Designing a nanobody against a YdhG-like domain-containing protein

Target, a YdhG-like domain-containing protein from Bacteroidota: MGNVEDFISQLENDQKEIMLYFHELLAHQLELEDRIRFKIPFYYHKSWVCYLNPIKKNAVELAFLFGQELSNQQGLLEANGRKQVAGIRFSKVEEIPVDLVYEVIQEALMLDEMKYNKRKSKSP

Starting nanobody, numbered sequentially along the chain: EVQLVESGGGLVQPGGSLTLSCAASGSSFIDLDLAWYRQAPGKKRELVAGIFKNGVAIYMDSVKGRFTISRDNAKNSVYLQMNSLRAEDTAVYYCTAELFIRGAETDPEYWGQGTLVTVSS

Co-folded model of the target and the binder:
Amino acid sequence: MGNVEDFISQLENDQKEIMLYFHELLAHQLELEDRIRFKIPFYYHKSWVCYLNPIKKNAVELAFLFGQELSNQQGLLEANGRKQVAGIRFSKVEEIPVDLVYEVIQEALMLDEMKYNKRKSKSP
Amino acid sequence: EVQLVESGGGLVQPGGSLTLSCAASGSSFIDLDLAWYRQAPGKKRELVAGIFKNGVAIYMDSVKGRFTISRDNAKNSVYLQMNSLRAEDTAVYYCTAELFIRGAETDPEYWGQGTLVTVSS
């Protein structure tokens, strides 16, 4: 059981269910590397892409480090006063619009890949 | 090994501002992810703000819009600009660093000794 799985096991009720859903999607289905950073779960593709933040005792935010560069055509992302980060808050696992959230995640992975390719092409 | 030394703490009135500084030595600063934690009397340590080596910053909800974390790679330093201070911001503030090692079970983590910020009339 990894450090992120230990973190999630200590949560309760709806927060735990939301976190389990996203951890299965991000770490196992999409095969992102998962790590505890800043005391919460972060997910890595070519760089750090997103994190899961429990909010108080009743919600979870899926936040994207470069979320404000994503299209937000789904209308789900909220910056909440942040300059680069944007995320989506959930209070119940049944509230997750799975197809739309999956689109946001896929766009974030594509952005991460594009940023990686630009850094690599500027090497020498 | 990384050594971290904080400065800039002190007594300030509500609504006032302070800038905390943290100087790092002993390792390549550009490879570090940096953060500020705080601990108020009788409470657990909590993240205030973090900044990745690529410059992306994250903040606790309670400090968003009031605090700004930044880094200066040329000076091996990380800063916390604290504006609109409130009594509940009173705490010892700790500079921290993490070195991400791909494949490691845990990442090395380094802590300063802390600097006291007191917000009172």

All structures and binding outcomes here are computed predictions rather than measurements.

1. Q: Would V56I/E98Y tighten or loosen the starting binder's grip on the target? A: Loosen it greatly, by prediction. Binder V56 in CDR2 rests against target L65 and F66, and E98 in CDR3 forms a salt bridge with target R37. The mutations enlarge one side chain and remove the other's charge, and the variant cannot be placed reliably. The starting design remains the reference, the best so far, on which each step builds.

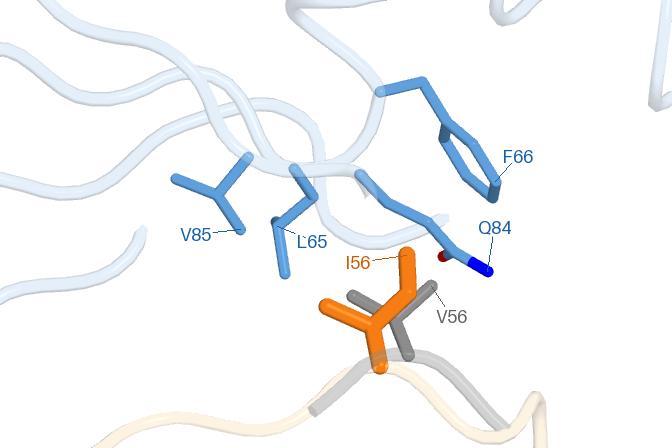
V56I, with the old side chain gray, the new one orange, and target L65, F66, Q84 and V85 blue. Dashes in these pictures mark polar contacts in a single prediction; the description keeps to bonds found in a majority of the models.

2. Q: Is F52D/R102N worth pursuing for binding? A: No, it is predicted to bind far worse, and the reference stays. Binder F52 in CDR2 sits among target F38, F42, W48 and L65, while R102 in CDR3 only grazes the target. No dependable binding mode emerges, plausibly because a charged aspartate is costly to bury in that hydrophobic patch.

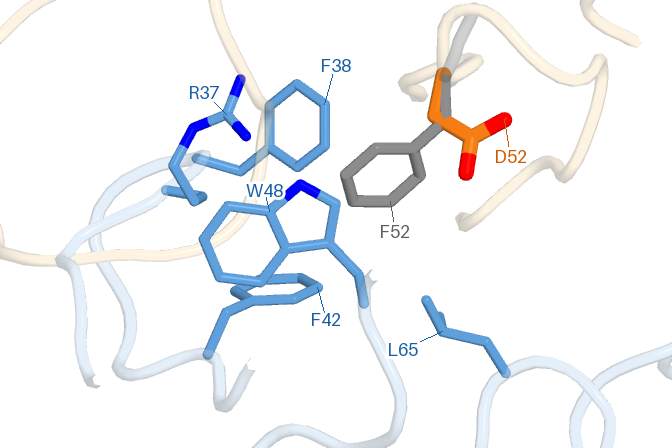
F52D overlaid on the earlier pose, with target F38, F42, W48 and L65.

3. Q: Could you tell me whether G103Q/E105A improves affinity? A: No, predicted affinity drops sharply, so neither mutation is kept. In CDR3, G103 skims target E33 and R35, and E105 makes a backbone hydrogen bond to target N3. The variant's placement is uncertain. Glycine allows unusual backbone angles, so replacing it may distort the loop.

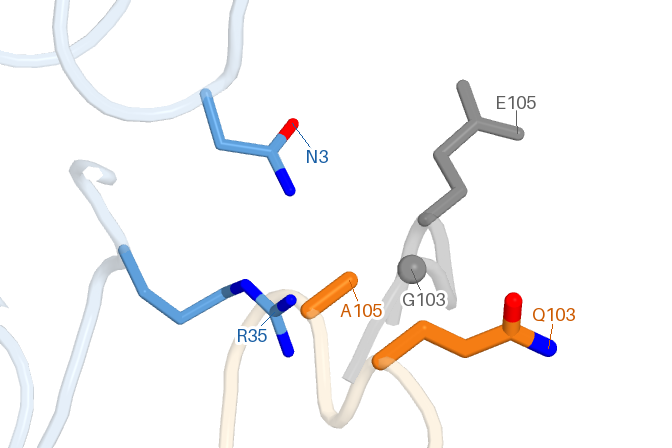
G103Q/E105A overlaid on the earlier pose, with target N3 and R35.

4. Q: If you tried F52A/T106R, what would you anticipate for binding? A: A steep predicted decline, leaving the reference unchanged. Alanine removes the ring that meets target F38, F42, W48 and L65, and arginine adds charge where CDR3's T106 brushes target N3. No convincing complex forms. Lost hydrophobic contact is a likely cause, though the mutations are not separated.

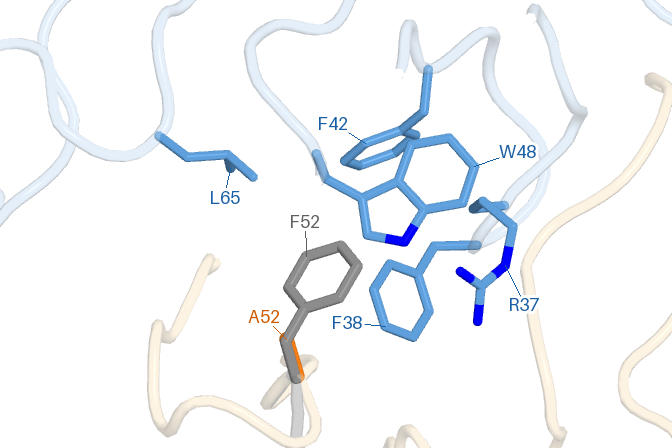
F52A overlaid on the earlier pose, with target F38, F42, W48 and L65.

5. Q: Would swapping the reference for F52V/E98Y improve our hit? A: Yes, it is a predicted improvement and becomes the reference. Binder V52 retains contact with target F38 and W48, and Y98 trades the salt bridge for packing against target R37 and F38. The binder shifts: its D33 gains packing with target R37 and a hydrogen bond to W48, and its N54 reaches target F66. A like-charge approach between binder K64 and target R82 disappears, as do bonds from binder A104 and D107 to target R35. Since E98Y fares badly alongside F52 in step 1, the smaller valine may permit a pose that suits tyrosine.

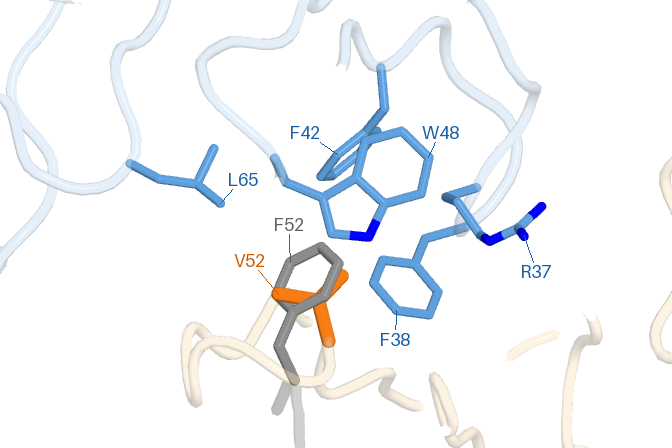
F52V with target R37, F38, F42, W48 and L65.

6. Q: Would I30S/I101Q tighten or loosen the grip? A: Tighten it, in the model, and both mutations carry forward. Binder position 30 in CDR1 has no lasting target contact before or after, and position 101 in CDR3 keeps its backbone hydrogen bond to target R35. Both side chains become polar, but the contacts do not explain the gain.

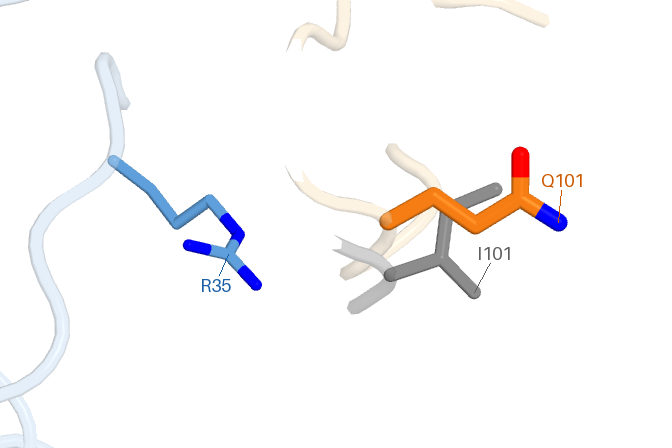
I101Q with target R35.

7. Q: Is L34F/A104S/T106Y worth pursuing? A: Yes, it is predicted to bind better and becomes the reference. Binder position 34 in CDR1 stays at the fringe of target F38, S104 loses alanine's backbone hydrogen bond to target N3, and Y106 lies against target I36 as threonine did. Binder Y98 also loses a hydrogen bond to the target's F38 backbone, and binder D107 a salt bridge with target K39. The broad ring of Y106 may cover I36 better, but no single mutation can be credited.

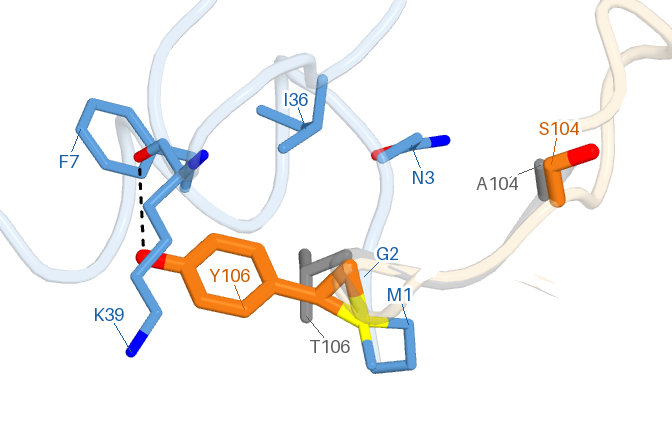
A104S/T106Y with target N3, F7, I36 and K39.

8. Q: Could you tell me whether G50Y/I51L improves affinity? A: No, computed affinity falls steeply, and the reference stands. Both CDR2 residues originally make only glancing contact with target F38, and the variant has no trustworthy placement. A tyrosine ring may not fit where glycine sits.

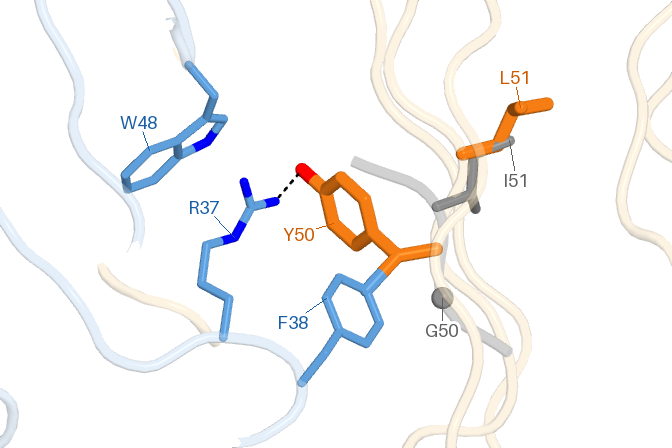
G50Y/I51L with target R37, F38 and W48.

9. Q: What would you anticipate from Y98M/F100Y? A: A large decline in predicted binding, so the pair is dropped. Binder M98 still meets target R37 but loses F38. In the same loop, Y100 keeps target Y44 and W48 but gives up phenylalanine's contacts with target E33 and R35, including the backbone hydrogen bond to R35. Binder D33 also stops packing against target R37. Either mutation could account for the decline.

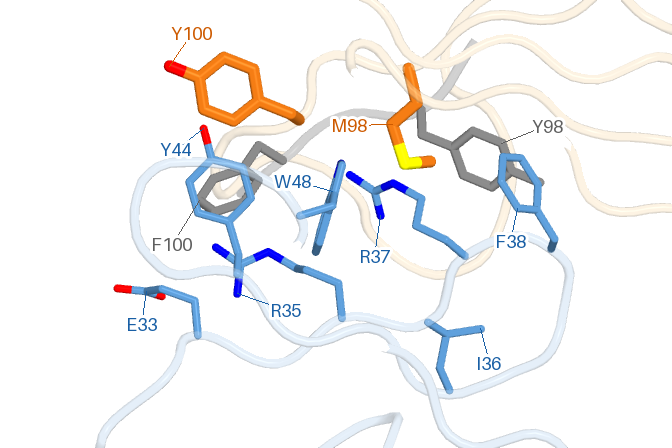
Y98M/F100Y with target E33, R35, R37, F38, Y44 and W48.

10. Q: Would swapping the reference for Y98E/Y106E improve our hit? A: No, it is a major predicted setback and is not kept. Binder E98 touches target R37 without a salt bridge and loses F38, while E106 only skims target N3, I36 and K39. Binder N54 also loses its packing with target W48. Carboxylates seem poor substitutes for rings beside the nonpolar F38 and I36.

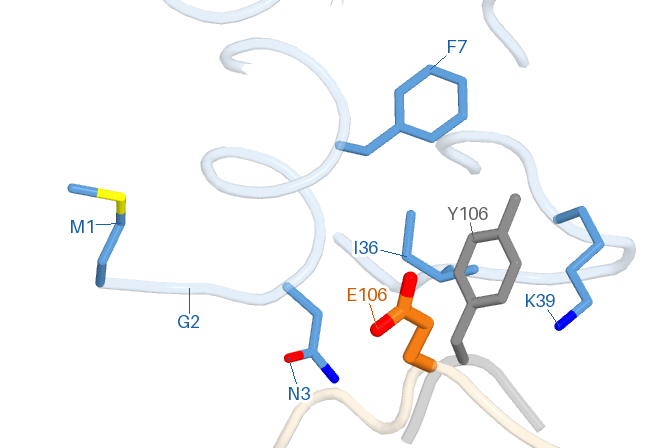
Y106E with target N3, F7, I36 and K39.

11. Q: Would D33F/A35I/E105S tighten or loosen the grip? A: Loosen it severely, as modelled, so the reference holds. In CDR1, D33 forms a salt bridge with target R37 and a hydrogen bond to W48, and A35 nestles against target F38. Binder E105 has no persistent contact in this reference. The variant finds no reliable pose, perhaps because phenylalanine cannot make aspartate's polar bonds or because isoleucine crowds F38.

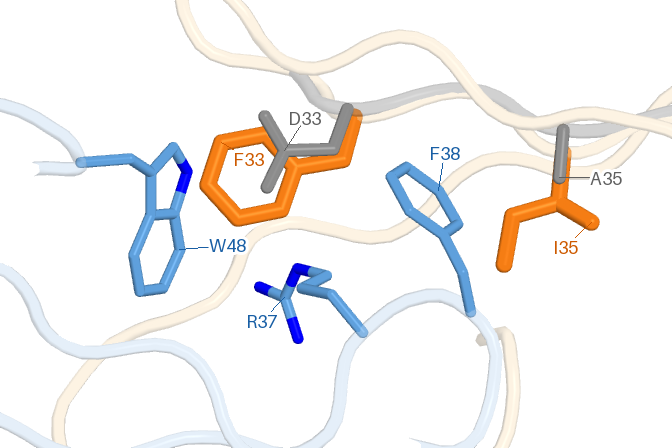
D33F/A35I overlaid on the earlier pose, with target R37, F38 and W48.

12. Q: Is D33W/I58D worth pursuing? A: No, it is expected to bind far worse and is set aside. Binder D33's polar links to target R37 and W48 are again removed, and a charge replaces CDR2's I58, which leans on target F38, F42 and Y51. The complex becomes uncertain. Both mutations appear to mismatch their surroundings.

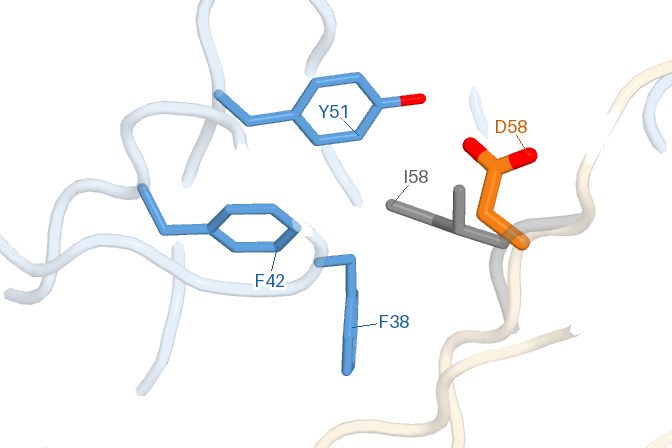
I58D overlaid on the earlier pose, with target F38, F42 and Y51.

13. Q: Could you tell me whether N54Y/Y98K/R102W improves affinity? A: No, predicted affinity drops greatly, and the reference stays. Binder N54 in CDR2 hydrogen-bonds to target S47 and the W48 backbone, binder Y98 covers target R37 and F38, and binder R102 pairs with target E33, though near the like-charged R35. The variant cannot be positioned with confidence. Disrupted hydrogen bonds, a lysine beside target R37 and the lost salt bridge could each contribute.

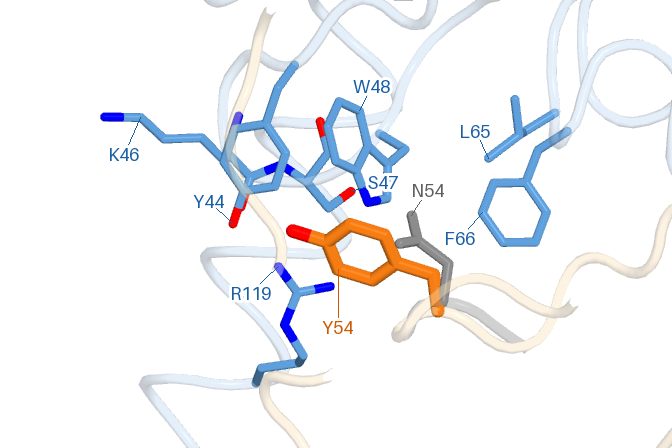
N54Y overlaid on the earlier pose, with target S47, W48, L65 and F66.

14. Q: If you tried K53M/Y98W, what would you anticipate? A: A decline in predicted binding, so neither is kept. In CDR2, M53 loses lysine's hydrogen bond to target Y44, though it touches both Y44 and W48. Binder W98 still covers target R37 and F38, but neighboring L99 loses its backbone hydrogen bond to R37. The added nonpolar contact apparently does not repay the lost bonds.

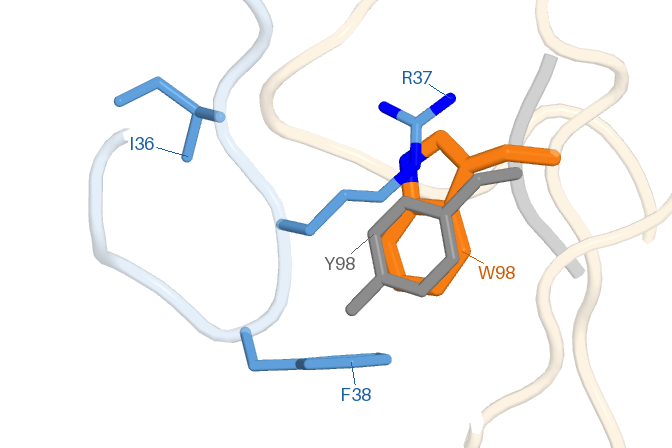
Y98W with target I36, R37 and F38.

15. Q: Would swapping the reference for Y98E/R102K/Y106A improve our hit? A: No, the model gives a large setback, and the reference stands. Binder E98 regains a salt bridge with target R37 but loses F38, K102 lacks arginine's bridge to target E33, and A106 meets target M1 instead of I36. Binder G103 gains a backbone hydrogen bond to target R37 and D107 a salt bridge with target K39, while V52 and N54 lose packing with target F42 and W48, respectively. The new polar bonds seem unable to offset these losses.

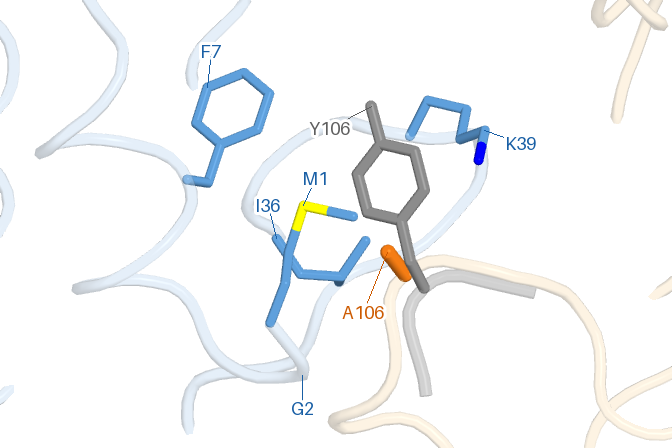
Y106A with target M1, F7, I36 and K39.

16. Q: Would V52F/Y106T tighten or loosen the grip? A: Loosen it greatly, by prediction, so the reference is retained. Both mutations restore starting residues, where V52 meets target F38, F42 and W48 and Y106 meets target I36. No credible pose results. T106 is tolerated in steps 5 and 6, whereas F52 with Y98 also fares badly in step 1, which suggests that this pairing is the problem.

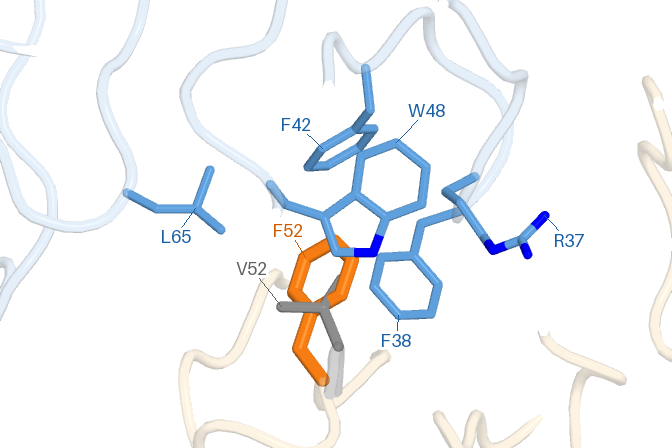
V52F overlaid on the earlier pose, with target F38, F42, W48 and L65.

The best design is that of step 7, carrying I30S/L34F/F52V/E98Y/I101Q/A104S/T106Y, and it is predicted to bind far better than the start, with a confidently modelled interface.

Final sequence: EVQLVESGGGLVQPGGSLTLSCAASGSSFSDLDFAWYRQAPGKKRELVAGIVKNGVAIYMDSVKGRFTISRDNAKNSVYLQMNSLRAEDTAVYYCTAYLFQRGSEYDPEYWGQGTLVTVSS

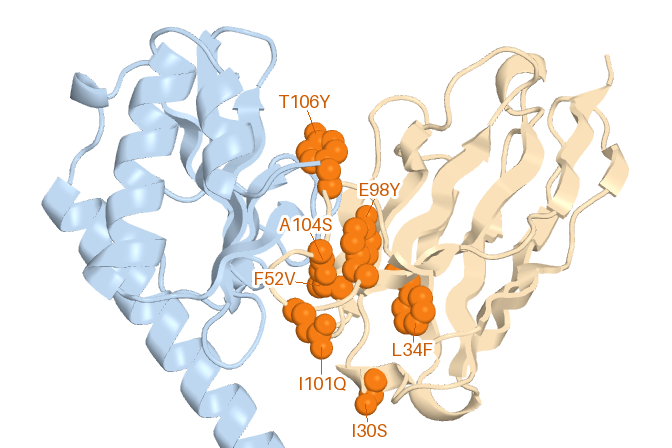
The final complex, with the target pale blue, the binder pale orange and side chains that differ from the start as orange spheres.

The predictions favor a binder that surrounds target F38 and its hydrophobic neighbors with modest nonpolar side chains: A35, framework L47, V52 and I58, with V56 on target L65 and F66. They favor aromatic rings in CDR3, with Y98 across target R37 and F38, F100 against target R35, Y44 and W48, and Y106 on target I36. Binder V52 and Y98 are best treated as a pair.

The favored polar contacts join binder D33 to target R37 and W48, K53 to target Y44, N54 to target S47 and W48, and R102 to target E33, while the CDR3 backbone bonds to target R35 and R37. The predictions argue against aspartate at binder positions 52 or 58, bulky rings at 33, 50 or 54, F52 together with Y98, and trading the CDR3 tyrosines for charges. Because every step changes several residues, these preferences are inferences from combinations.